# Interface mutations in a minibinder against a Zymomonas TetR regulator

The starting design was a 65-residue minibinder that lay across a mostly helical surface of its target, a TetR-family transcriptional regulator from Zymomonas.

Target sequence: MEIMNISKQYKGIDRREAILEEAKRFFLEKGYAETSMSAIAAKVGGSKGTLWSHFPSKEALFRAVIERLAGEFHKVYTDLLNPQAEIEIALNQYGCHFCRNIIEPDKRALFRLAIVECWRFPEVGKIFYEAGPQTAMRKLASYFASAMEKKQIRQEDPEYAASFFLHSLCARSKASRLYNIPQGNLANKEEIEADVSQIVSLFLKAYAP

Starting binder sequence: SLPYTNEEIKQMPKNFGQFMAEEDGDEAMLNPGIDVDEMTEEHKELLVIITESFFYFYPEAKDMS

Modelled complex:
Amino acid sequence: MEIMNISKQYKGIDRREAILEEAKRFFLEKGYAETSMSAIAAKVGGSKGTLWSHFPSKEALFRAVIERLAGEFHKVYTDLLNPQAEIEIALNQYGCHFCRNIIEPDKRALFRLAIVECWRFPEVGKIFYEAGPQTAMRKLASYFASAMEKKQIRQEDPEYAASFFLHSLCARSKASRLYNIPQGNLANKEEIEADVSQIVSLFLKAYAP
Amino acid sequence: SLPYTNEEIKQMPKNFGQFMAEEDGDEAMLNPGIDVDEMTEEHKELLVIITESFFYFYPEAKDMS
């Protein structure tokens, strides 16, 4: 009984995941307007009815694609912002993950999609903003609010603290881009970790109790 | 309403497009086909919020010329 239920659930997840992966490719390559449910169904295989049973509209499919991508990112951040861990360790892990993801071309492609399509398709822009940037800021601010209540850092505006911390992380990226520093061979895990460590140390000194 | 003039709002997607062309070789973005004059105020607000989110992470893109 349990094995059958697990197998059935696993097969449904695999089918849904395959649909979402192909849909992501279509949306990023063709844009929202030019993506058709029928074309995705043809590429994934199986019956059209199966696609429509999972996703009753293009908007629903797009929402699921964006929420999966954003959810994977947010889940990692939620796990890294463990309130039981030392705040310096949590922020270092958060910052390293953030910096690795901010330089990925897929993240820029999602911004391009949202910016280009939002004026004709407001649902595209709203789904992207709410699931991505807005949620990321809210989760970090909530973490800082909790840390302030525990007196791990000085009581301040948690939304401002989140903004300040993210700005510090983004300043690293700005310096790299302004000087046209190559990202591939020179941007490595150790370099990111060292930069983030310095940023976290300075932030915690600024917000010391 | 928005703290930007219509001309400032028009410049936001142009600055973004220039950044994408330079960073990703996406030359189609030099003319992204975004017509701010055709937008409702709600659409302009959405464009601004999303584009500001990008400029937040890539501040160099905000002042492209």

The binder's second helix formed the center of the interface, laying L46, I50, F54 and F57 along a largely nonpolar target surface that included F98, F111, I115 and C118. Its first helix and the following loop reached target R108, R112 and W119, while its third helix met target K174 and R177.

All structures and effects on binding came from computation, not experiment. Each mutant was made from and compared with the parent, the best design up to that point.

## 1. L46->F

Binder L46, in the second helix, rested against target C118, P122, G125 and K126. With phenylalanine there, predicted affinity fell sharply. No reliable bound structure emerged, but a rigid aromatic ring may fit poorly so close to the target helix.

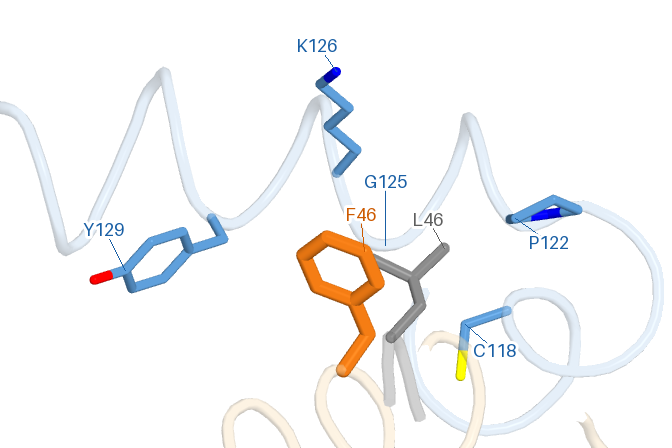
L46->F near target C118, P122, G125 and K126, with the old side chain in gray, the new one in orange and target residues in blue. The close-ups each come from a single predicted structure, whose polar contacts are dashed; only those that persist from model to model count as bonds in the text.

## 2. F57->L and E60->G

In the binder's second helix, F57 touched target F98, I102, F111 and C170; in its third, E60 touched K174 and formed a salt bridge with R177. Predicted binding was greatly reduced, and the binder's placement became uncertain. Leucine may have underfilled the aromatic pocket, while glycine removed a charge and could have loosened the helix. Their effects could not be separated.

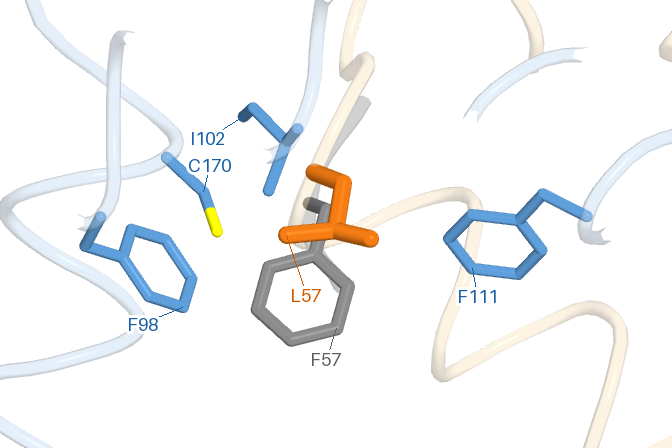
F57->L among target F98, I102, F111 and C170.

## 3. D24->T

D24, on the binder's first helix, formed a salt bridge with target R108. Threonine was predicted to diminish binding severely. The mutant could not be placed with confidence, though loss of the charge pairing was a likely cause.

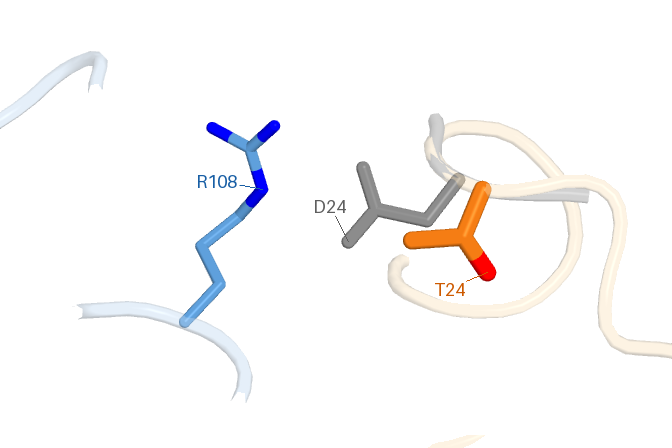
D24->T overlaid on the parent's pose beside target R108.

## 4. H43->Q

Binder H43, early in the second helix, hydrogen-bonded to the backbone of target W119 and lay against W119 and P122. Predicted affinity rose with glutamine, and this mutant became the parent.

Q43 kept the hydrogen bond and the W119 contact but no longer touched P122. Farther away, binder P59 gained a contact with target C170. The more flexible amide may have satisfied the backbone with less strain than the histidine ring.

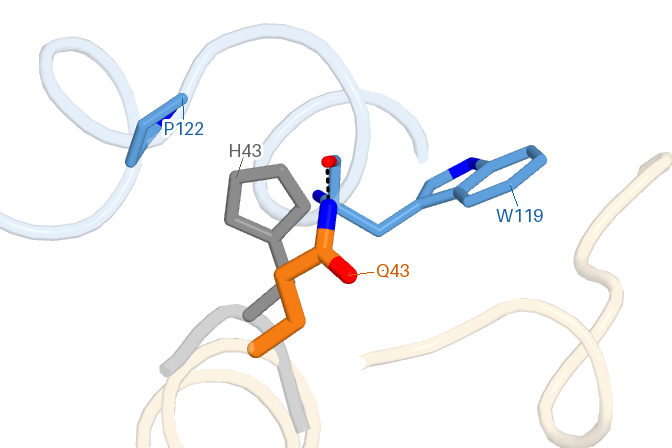
H43->Q beside target W119 and P122.

## 5. Y58->T

Binder Y58, in the loop after the second helix, contacted target I102, I103, R108 and R177 and hydrogen-bonded to R108. The mutation greatly reduced predicted binding and left no dependable model of the complex. Threonine was probably too short to span the surface that the aromatic ring had covered.

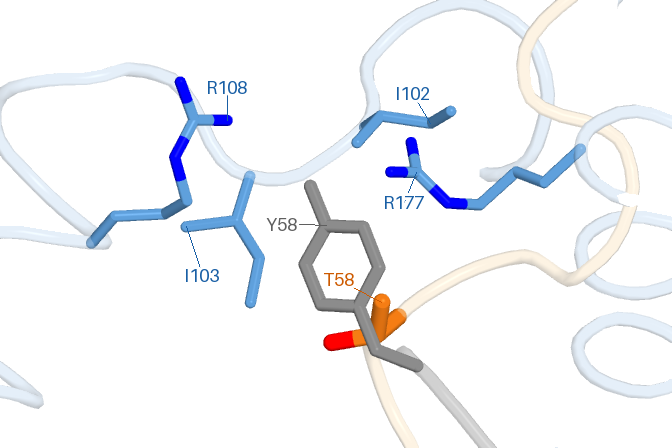
Y58->T overlaid on the parent's pose near target I102, I103, R108 and R177.

## 6. L46->E

Glutamate replaced the binder leucine that sat against target C118, P122, G125 and K126. Predicted affinity fell steeply, and the new contacts could not be established. The cost of burying a carboxylate in this mostly nonpolar spot likely outweighed any attraction to K126.

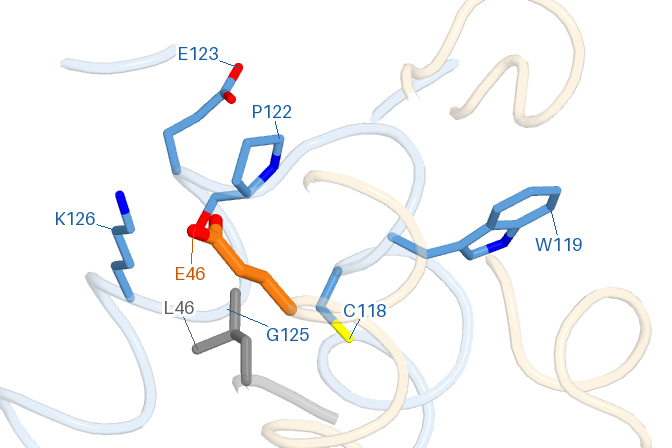
L46->E overlaid on the parent's pose near target C118, P122, G125 and K126.

## 7. F16->Q and E42->W

F16, in the binder's first helix, lay against target F111, R112 and I115, while E42, in the second, formed a salt bridge with K126. Together the mutations were predicted to diminish binding greatly, with no well-defined bound position. Lost aromatic packing, the lost charge pair or the bulk of tryptophan could each have contributed.

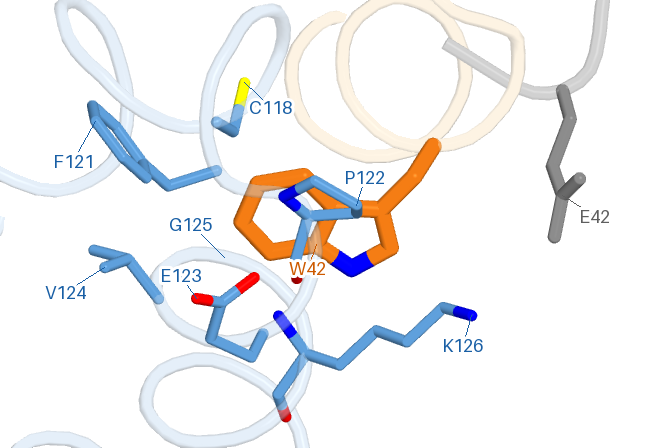
E42->W overlaid on the parent's pose near target P122, E123 and K126.

## 8. Y56->M

In the parent, Y56 of the binder's second helix hydrogen-bonded to target S163. Methionine improved predicted binding and was carried forward alongside Q43.

M56 gave up that hydrogen bond and nestled against target L166 and H167, while binder E60 lost its contact with target K174. A flexible, nonpolar chain may have fitted this patch better than a rigid ring with a polar tip.

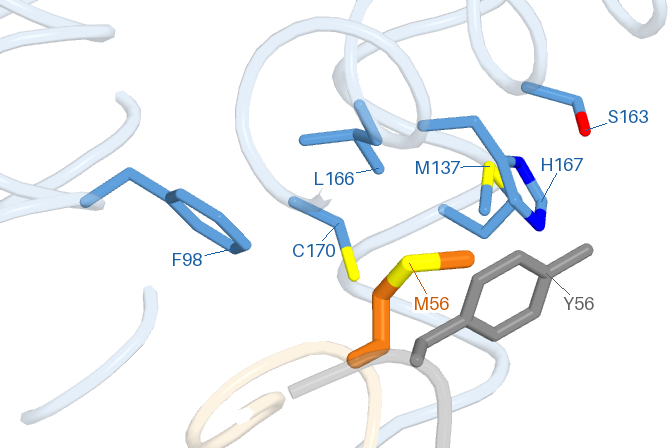
Y56->M near target M137, S163, L166 and H167.

## 9. F19->L and A28->Q

Binder F19, in the first helix, only grazed target R108, and A28, in the following loop, made no consistent target contact. Predicted affinity fell far below the parent's.

Neither new side chain held a target contact, but the binder shifted. Its D24, L46 and F57 lost packing against target R108, C118 and I103, respectively, while M56 reached C170. One or both mutations may have disturbed the fold that positioned the interface residues.

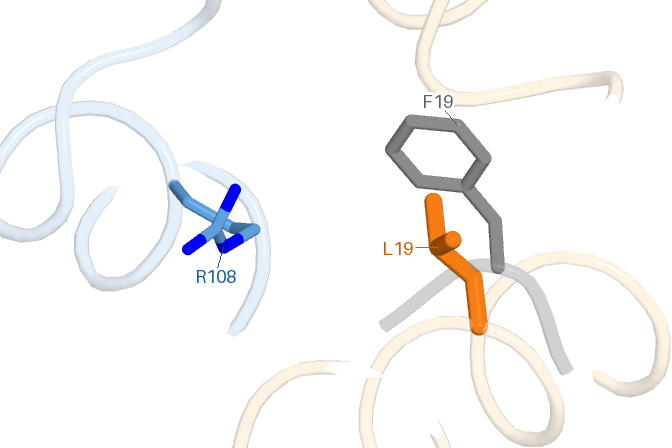
F19->L near target R108.

## 10. E60->R

E60, in the binder's third helix, lay against target R177 and formed a salt bridge with it. Reversing the charge strongly reduced predicted binding.

R60 made no lasting target contact, plausibly because R177 repelled it. Among other changes, binder M56 left target L166 and binder Y58 lost its hydrogen bond to R108. New contacts from binder I34, I50 and F54 apparently did not compensate.

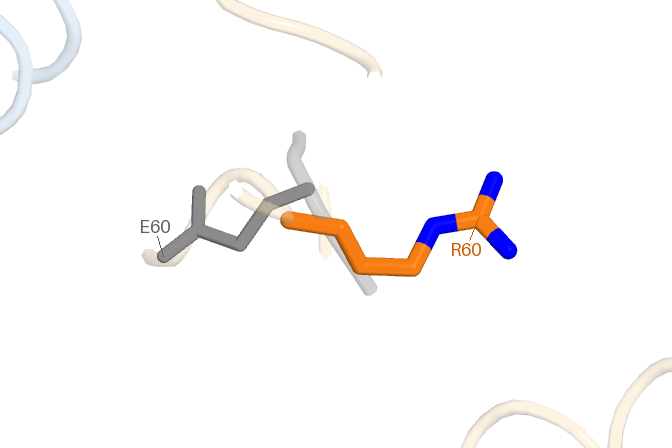
E60->R, with the parent overlaid on the mutant's pose.

## 11. D26->S

Binder D26, in the loop after the first helix, formed a salt bridge with target R112. Serine brought a large fall in predicted affinity.

S26 only brushed R112. Binder D24 also lost its packing against target R108, and Y58 its hydrogen bond there, although I34 and F57 gained contacts elsewhere. The carboxylate probably helped anchor this loop at the site's basic edge.

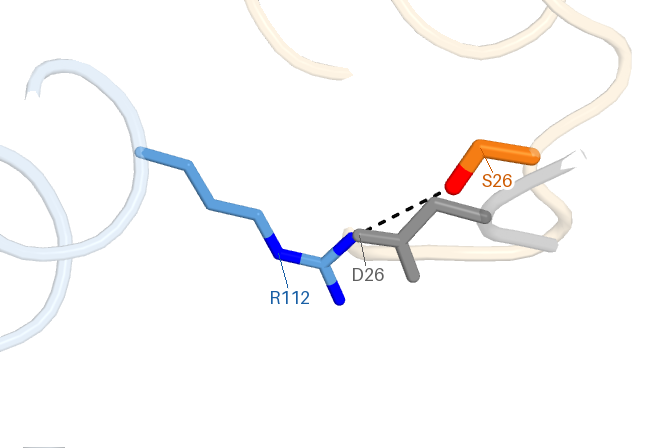
D26->S beside target R112.

## 12. Q43->S and L47->V

In the binder's second helix, Q43 touched target W119 and hydrogen-bonded to its backbone, while L47 contacted C118. Predicted binding was much reduced, and no trustworthy pose was obtained. Both side chains became shorter, so either might have failed to reach its partner; valine is also less favorable than leucine in a helix.

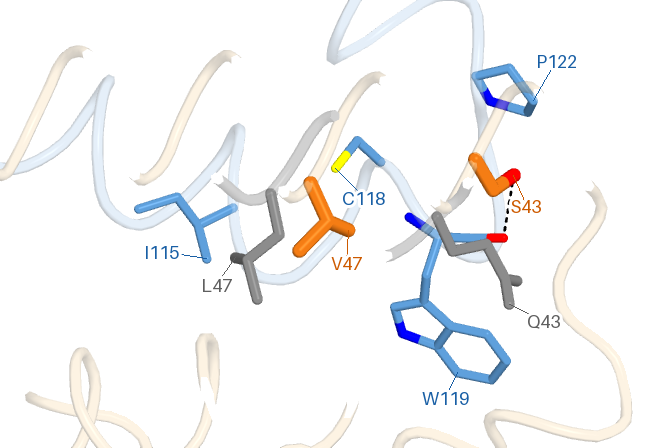
Q43->S and L47->V near target I115, C118, W119 and P122.

## 13. I49->K and T51->L

Binder I49 and T51, both in the second helix, touched target Y129 and I115, respectively. The pair was predicted to boost binding, and this mutant became the parent.

K49 and L51 kept the same partners. Binder I50 added contacts with target F111 and Y129, and M56 with M137, while F57 left I103 and Y58 lost its hydrogen bond to R108. Lysine can lay its aliphatic stem against a tyrosine ring, and leucine offers more nonpolar surface than threonine. Both also favor helices more than the β-branched residues they replaced. Any of these effects may have helped, and neither mutation was tested alone.

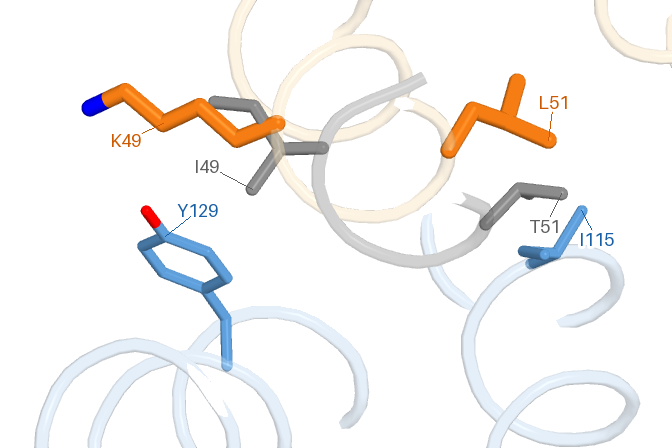
I49->K and T51->L beside target Y129 and I115.

## 14. K49->Y and F54->V

On the binder's second helix, K49 rested on target Y129 and F54 on target F111. Predicted affinity fell markedly, leaving the bound arrangement unresolved. Valine may have opened a gap beside F111, although a poor fit of tyrosine at position 49 could not be excluded.

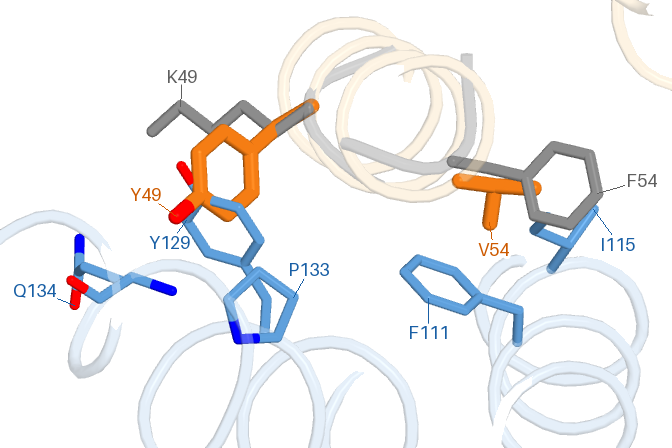
K49->Y and F54->V overlaid on the parent's pose near target F111 and Y129.

## 15. L46->M

Methionine took the place of binder L46, which still touched target C118, P122, G125 and K126. Predicted binding was essentially unchanged, so the parent was retained. M46 kept G125 and K126 and exchanged C118 and P122 for Y129. Being both nonpolar and flexible, it could presumably adapt where phenylalanine and glutamate could not.

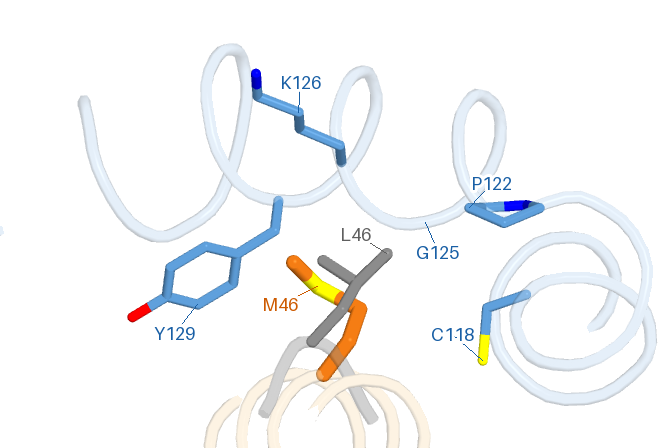
L46->M near target C118, P122, G125, K126 and Y129.

## The final design and what the target favored

Mutant 13 was the best design overall. It carried H43->Q, I49->K, T51->L and Y56->M, its interface was modelled with confidence, and its predicted binding was greatly improved over the start.

Final binder sequence: SLPYTNEEIKQMPKNFGQFMAEEDGDEAMLNPGIDVDEMTEEQKELLVKILESFFMFYPEAKDMS

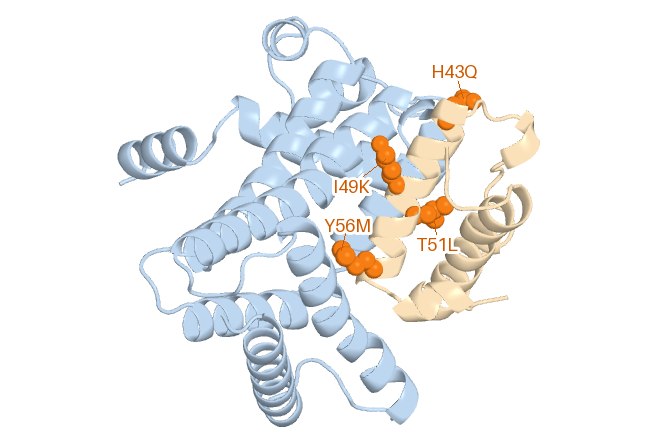
The final complex, with the target in pale blue, the binder in pale orange and side chains that differ from the start as orange spheres.

The predictions favored a nonpolar face on the binder's second helix, centered on I50, with leucine or methionine at 46 and methionine at 56. Glutamine at 43 suited the backbone of target W119, and binder K49 and L51 were favored as a pair. Tyrosine was preferred to threonine at 58. Binder F16, L47, F54 and F57 also appeared worth keeping, though each was changed only in a double mutant.

Around this core, the predictions favored acidic binder residues at 24, 26 and 60, facing target R108, R112 and R177. They argued against removing or reversing those charges, placing an aromatic ring or a carboxylate at 46, and assuming that residues with little target contact, such as binder F19 and A28, could be changed freely.